The target was the catalytic subunit of a bacterial molybdopterin synthase.

Target sequence: MIRITDREIDPSAVLEQVGALSDGAQILFLGTVRNHNEGRSVDGLRYEAYPEMAISVLEEIVAEARERFGGPRVAVVHRIGALDIGDVAVAVAVSAPHRGEAFDAARYVMEELKQRLPVWKEERYVGGEREWVAGKEPQP

Starting nanobody, numbered sequentially along the chain: QVQLQESGGGLVQAGGSLRLSCAASGNTSIINAMGWYRQAPGKEREFVAGIYGSLTEYADSVKGRFTISRDNAKNTVYLQMNSLKPEDTAVYYCAATDARRQRRYWGQGTQVTVSS

Modelled complex:
Amino acid sequence: MIRITDREIDPSAVLEQVGALSDGAQILFLGTVRNHNEGRSVDGLRYEAYPEMAISVLEEIVAEARERFGGPRVAVVHRIGALDIGDVAVAVAVSAPHRGEAFDAARYVMEELKQRLPVWKEERYVGGEREWVAGKEPQP
Amino acid sequence: QVQLQESGGGLVQAGGSLRLSCAASGNTSIINAMGWYRQAPGKEREFVAGIYGSLTEYADSVKGRFTISRDNAKNTVYLQMNSLKPEDTAVYYCAATDARRQRRYWGQGTQVTVSS
Repeated sequence: MIRITDREIDPSAVLEQVGALSDGAQILFLGTVRNHNEGRSVDGLRYEAYPEMAISVLEEIVAEARERFGGPRVAVVHRIGALDIGDVAVAVAVSAPHRGEAFDAARYVMEELKQRLPVWKEERYVGGEREWVAGKEPQP
Repeated sequence: QVQLQESGGGLVQAGGSLRLSCAASGNTSIINAMGWYRQAPGKEREFVAGIYGSLTEYADSVKGRFTISRDNAKNTVYLQMNSLKPEDTAVYYCAATDARRQRRYWGQGTQVTVSS
């Protein structure tokens, strides 16, 4: 299961998308919204994406992980839209016969999506200002 | 950092064509995806088209009429706009995405006006 969603991620539901009687290991990774960015206090953020393109990139990454690490089962969900501090922004669930493949696949998927996924964020700083992490932004 | 400069906007009659260009400069090796957005007066900015390697994505309202392409040697993305309609009238913005840093860069915009 690969999904881009504007709804709250349920980590248990993501983990339930993987697993088999022949698999002895499961990993769940959660990326969460932190309360600061580059030394400034943050009270929320907004993720945006090219949704169809992002799904295609995640499919490529998951296929690569399956090829490299003996066919692990993988589920990935990335949230978009407005998120509060502590919200889950990304969840990666992996199951495999043994823990080595499970860890390697989970790490591969996270490192590759961080470098390749066409998503971006806008932090909401304490004081009510909004700005895109980079580039020009609309002025209030 | 990355700078984006749009060109090719203008006035065209309905049914006509325009080709927009967006040249990227600066640290262009960090760019994964590029795309076009547009904003008509009094409306929200909306997605038009995106390109990432061989992958393309289009808004439903432009599918079949607009084509996005990229020349990596020139660090330039193009939007070929055919069969233009008055509702395509907007400022068109180029955008580039650095996925590793989760950053987006925007151009200044170029006006497209389609007269009936």

All structures and shifts in binding described here came from calculation, not from experiment.

The first round made the swap Q102->I in the nanobody's CDR3. The glutamine lay against target V119 and K121, and its main chain hydrogen-bonded to that of K121. Predicted affinity fell sharply, and the complex could not be modelled reliably. Isoleucine has the same backbone groups, so any harm presumably came from its branched, nonpolar side chain fitting poorly beside this target strand.

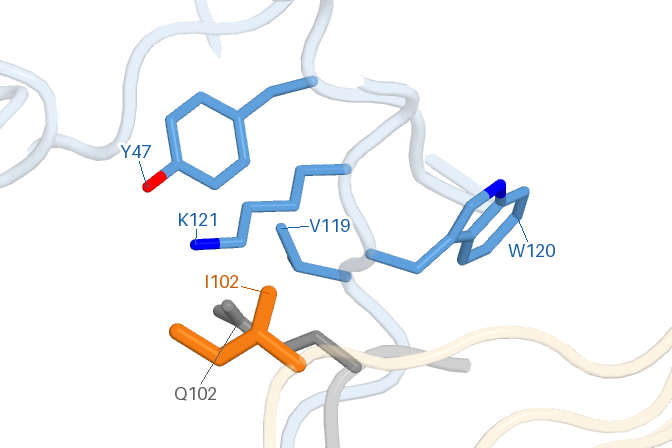
Q102->I beside target V119, W120 and K121, with the old side chain in gray, the new one in orange and target residues in blue. Only one of the repeated predictions is pictured each time, with dashes for its possible hydrogen bonds; the text goes by what most predictions agree on, which may be fewer bonds.

Next came A95->M, at the base of CDR3, where the alanine only grazed target Y50. The calculation disfavored it and gave no dependable placement for the binder. There may have been too little room for a long side chain beside the tyrosine.

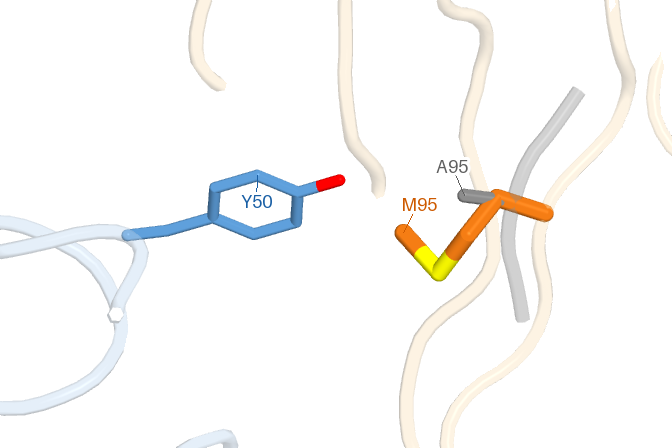
A95->M near target Y50.

The third round combined A33->L in CDR1 with R104->L in CDR3. Both original residues rested against target Y50, and the arginine also hydrogen-bonded to it and touched target W120. Predicted affinity dropped, leaving the binding geometry uncertain. Crowding at 33 and the loss of a polar group at 104 were both plausible causes.

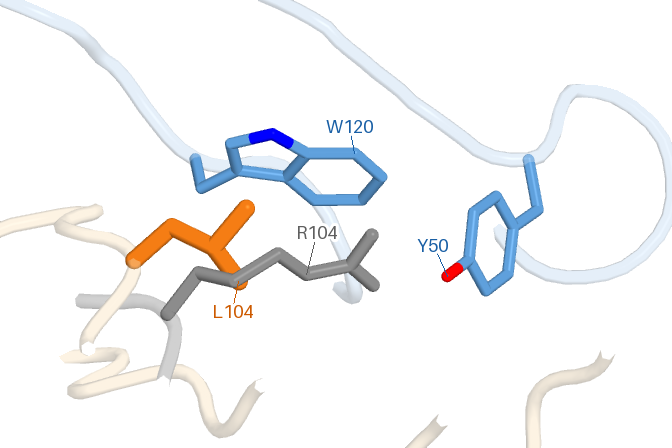
R104->L with target Y50 and W120.

Q102->S returned to the binder glutamine that ran alongside target V119 and K121. This was disfavored by the calculation, though less heavily than isoleucine, and no trustworthy complex emerged. Taken together, the two swaps suggested that glutamine's combination of reach and polarity helped seat the backbone against the target strand.

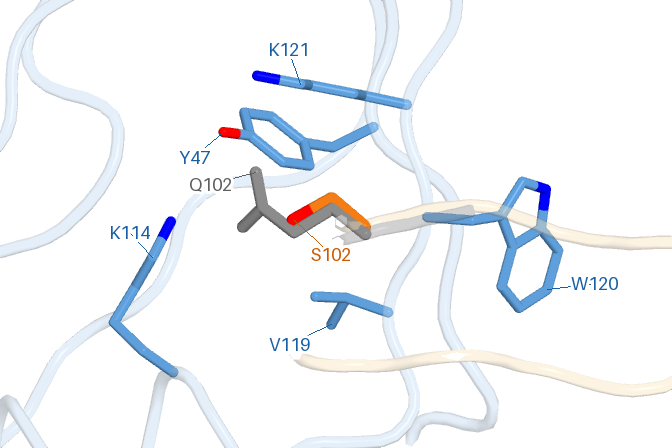
Q102->S among target Y47, K114, V119, W120 and K121.

In round five, M34->Y replaced a CDR1 methionine at the fringe of target Y50, while Q102->I again replaced the glutamine paired with target K121. There was a steep fall in predicted affinity, with no reliable docking. Q102->I had done similar damage alone, so little could be learned about the tyrosine.

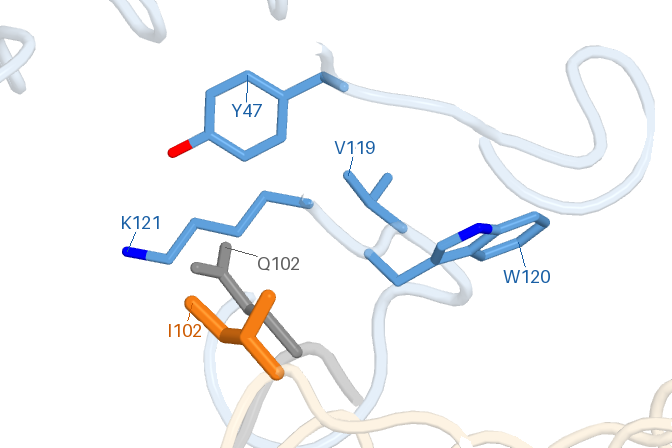
Q102->I next to target Y47, V119, W120 and K121.

R100->Y changed a CDR3 arginine that leaned on Q115, in a target helix. The calculation disfavored the tyrosine and could not settle on a binding mode. A flexible, charged side chain may have suited this polar spot better than a rigid ring.

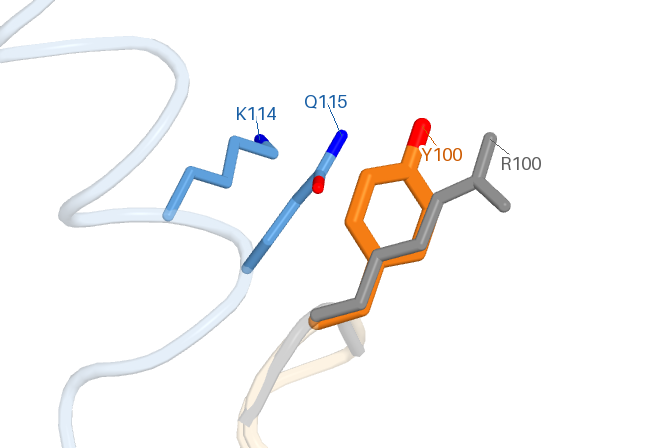
R100->Y near target K114 and Q115.

Y52->F removed the hydroxyl from a CDR2 tyrosine that touched target M53, V57, R116 and P118 and hydrogen-bonded to the R116 backbone. Predicted affinity fell a long way, and the modelled arrangement was unreliable. One reading was that phenylalanine kept the bulk of the ring without the polar bond that had compensated for it.

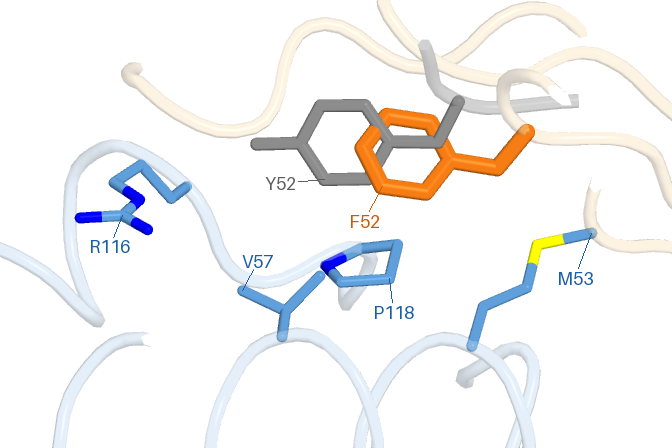
Y52->F among target M53, V57, R116 and P118.

The eighth round tried T97->L in CDR3, where the threonine made only glancing contact with target Y50, V119 and W120. Predicted affinity rose, and this variant became the parent sequence. The leucine nestled against target P118 and W120, probably covering nonpolar surface that the shorter threonine could hardly reach. Nearby, binder R104 gave up its hydrogen bond and packing with Y50 and formed a salt bridge with target E48, while binder A33 also lost contact with Y50. The gain may therefore have owed something to this rearrangement too.

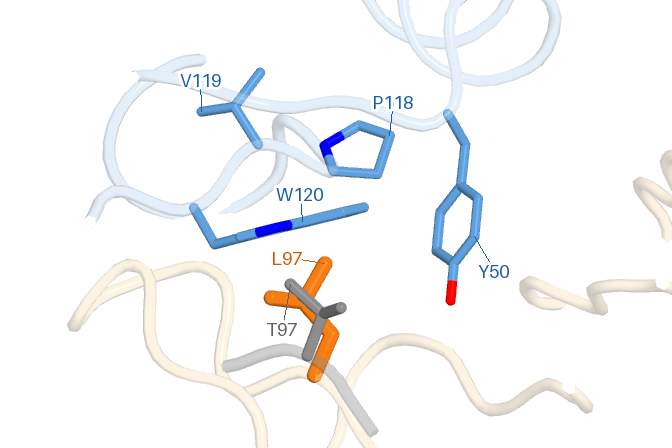
T97->L with target Y50, P118, V119 and W120.

On that background, E57->L in CDR2 was paired with R104->Y. The binder glutamate touched target Y50, E52 and M53 and hydrogen-bonded to the backbone of the latter two, despite lying near the negative charge of E52. The arginine bridged to target E48 and lay against W120. The pair was strongly disfavored by the calculation, which found no convincing complex. Any relief of charge repulsion was probably outweighed by lost polar bonds, although the two swaps could not be separated.

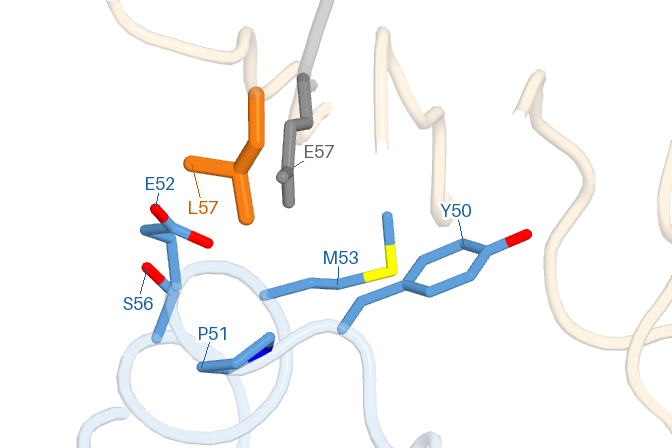
E57->L beside target Y50, P51, E52, M53 and S56.

Round ten brought together Y52->M and R104->K, altering the binder tyrosine between target M53 and P118 and the arginine that met target E48 and W120. Predicted affinity dropped steeply, and the binder's position was left in doubt. Lysine kept the charge but lacked arginine's flat, multiply bonding tip, and methionine was more flexible than the ring it replaced. Either could have been responsible.

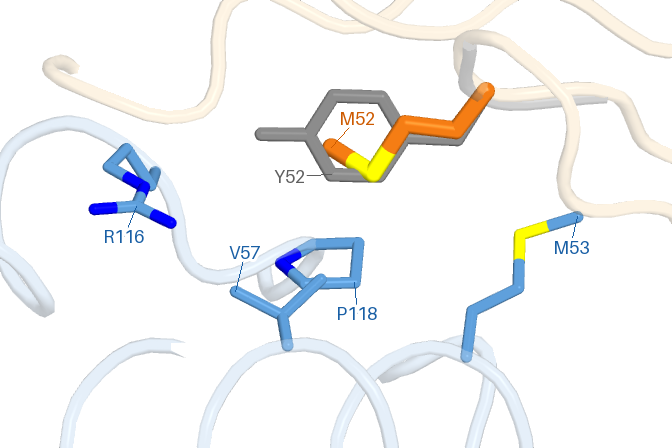
Y52->M, with the variant laid onto the earlier design's pose, among target M53, V57, R116 and P118.

E57->L then appeared with A99->Y, changing the glutamate bonded to the backbone of target E52 and M53 and a CDR3 alanine that had touched target R116 in the starting model. The calculation heavily disfavored the combination and yielded no dependable structure. Both variants carrying L57 had now fared badly, which hinted that the glutamate mattered, but the bulky tyrosine could also have been at fault.

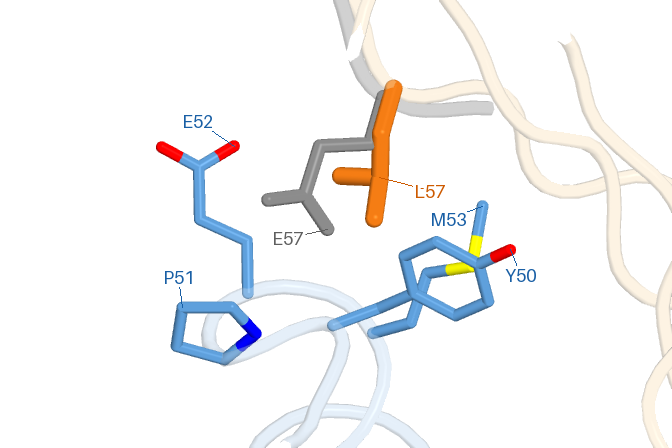
E57->L, with the variant laid onto the earlier design's pose, near target Y50, P51, E52 and M53.

R104->V was made alone, at the binder arginine that linked target E48 and W120. Predicted affinity declined. Valine still touched W120 but could not form the salt bridge, suggesting that nonpolar contact was only part of the arginine's contribution.

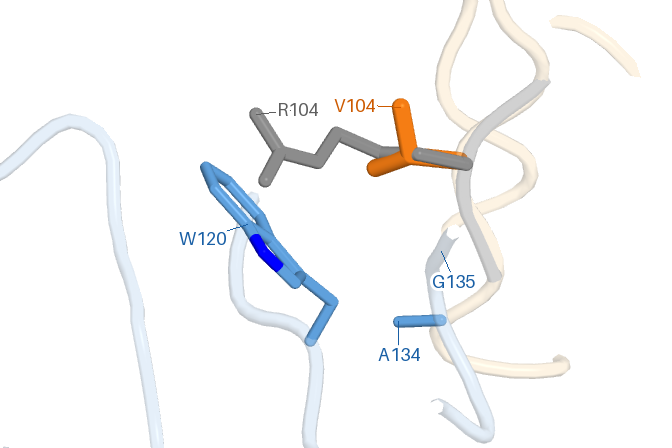
R104->V, with the old binder laid onto the new pose, near target W120, A134 and G135.

Round thirteen tested Y52->L, again at the binder tyrosine that touched target M53, V57 and P118 and bonded to the R116 backbone. The calculation favored it by a wide margin, and it joined L97 in the parent sequence. Leucine kept the contacts with M53 and P118 and let go of V57 and R116. Binder N32 now hydrogen-bonded to the R116 backbone, and binder A33 returned to target Y50. A compact, branched side chain may have filled the nonpolar patch while letting CDR1 move in, as a phenylalanine ring perhaps could not. That comparison was imperfect, since phenylalanine had been tried before L97 was present, and methionine only alongside another swap.

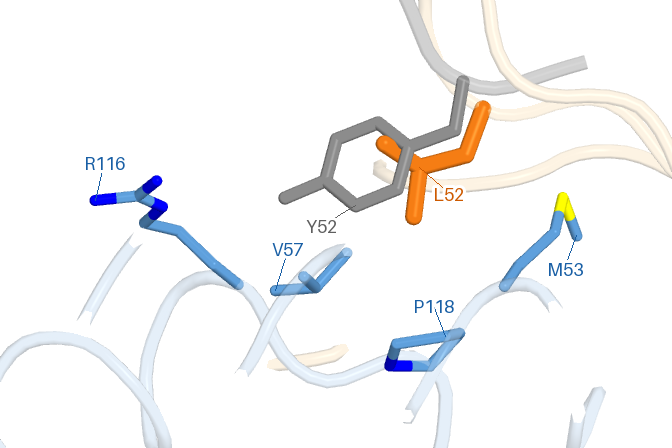
Y52->L among target M53, V57, R116 and P118.

D98->E lengthened a CDR3 aspartate that had no persistent contact with the target. Predicted affinity fell sharply. The glutamate made no lasting contact either, but the interface shifted. Binder N32 moved its hydrogen bond from the backbone of target R116 to that of Q115, A33 left target Y50, and L52 left target M53. New contacts, a hydrogen bond from binder Y37 to target Y50 and packing of binder A99 against R116, evidently did not compensate. The aspartate may have been holding CDR3 in shape.

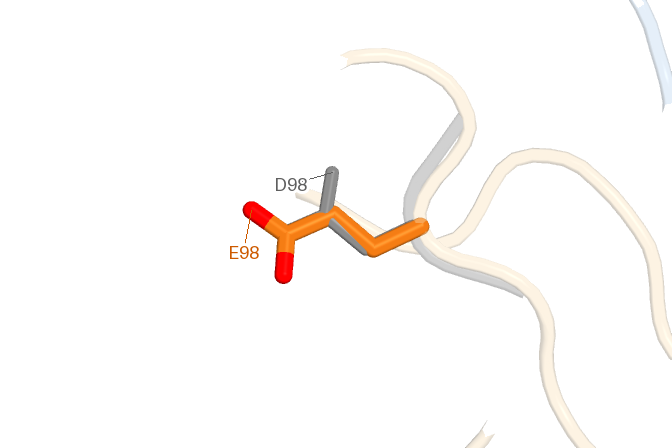
D98->E, with no target residue close enough to be drawn.

Y105->L altered a CDR3 tyrosine that by then just brushed target G135. This swap was strongly disfavored by the calculation. The leucine had no stable partner on the target, and once more binder Y37 gained a hydrogen bond to target Y50 while L52 lost M53. The local contacts did not explain so large an effect, which may have been transmitted through the loop.

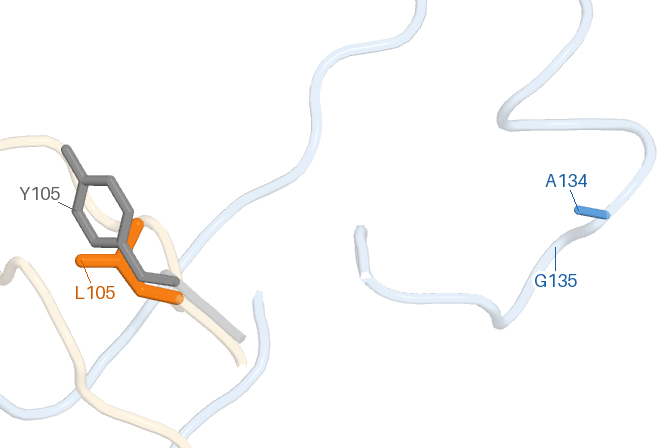
Y105->L near target A134 and G135.

Round sixteen combined M34->V in CDR1 with R103->K in CDR3. The methionine skimmed target Y50, and the arginine lightly touched target E38, W120 and V133. Predicted affinity went up, and both swaps were kept. V34 stayed at the edge of Y50 and K103 retained only a faint contact with W120, but the backbone of binder G35 gained a hydrogen bond to Y50. A small adjustment around that tyrosine may have produced the gain, though neither swap could be credited alone.

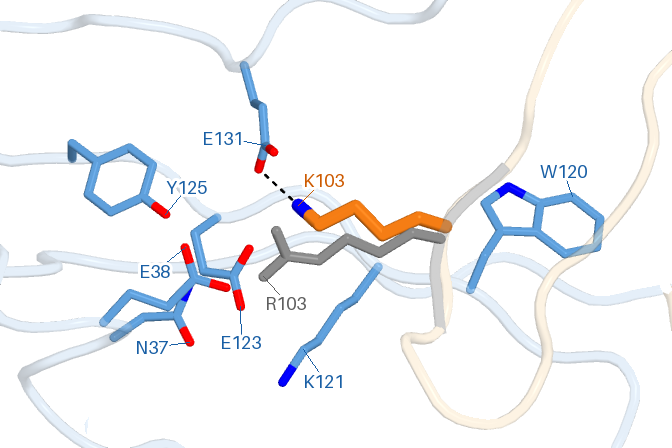
R103->K with nearby target residues, including E38, W120, K121 and E131.

That variant, carrying M34->V, Y52->L, T97->L and R103->K, was the best of the run. Its interface was modelled with confidence, and its predicted affinity was far above that of the starting nanobody.

Final sequence: QVQLQESGGGLVQAGGSLRLSCAASGNTSIINAVGWYRQAPGKEREFVAGILGSLTEYADSVKGRFTISRDNAKNTVYLQMNSLKPEDTAVYYCAALDARRQKRYWGQGTQVTVSS

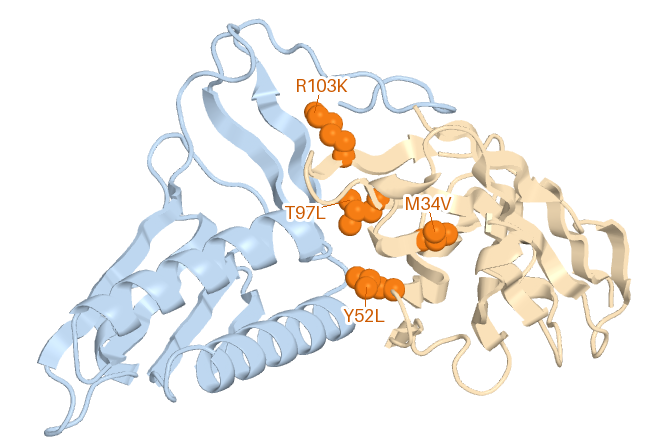
The final complex, with the target in pale blue, the binder in pale orange and the side chains that differ from the start as orange spheres.

Overall, the predictions favored medium-sized aliphatic side chains on the target's nonpolar patch, with binder L52 against M53 and P118, and L97 against P118, V119 and W120. Target Y50 was cradled by binder A33, Y37 and F47 and hydrogen-bonded to the G35 backbone. At the margins, binder L55 covered target M53 and S56, while Y105 and W106 met target A134 and V133.

Around this core, the preferred designs kept polar partners: binder Q102 pairing backbones with target K121, R104 bridging to E48, R100 beside Q115, and N32 bonding to the R116 backbone. They also kept E57 against the backbone of target E52 and M53, although its value was never tested alone. The calculations argued against trading these polar residues for nonpolar ones wherever that was tried, against phenylalanine at 52 and methionine at 95, and against disturbing D98 or Y105, which appeared to matter far more than their direct contacts suggested.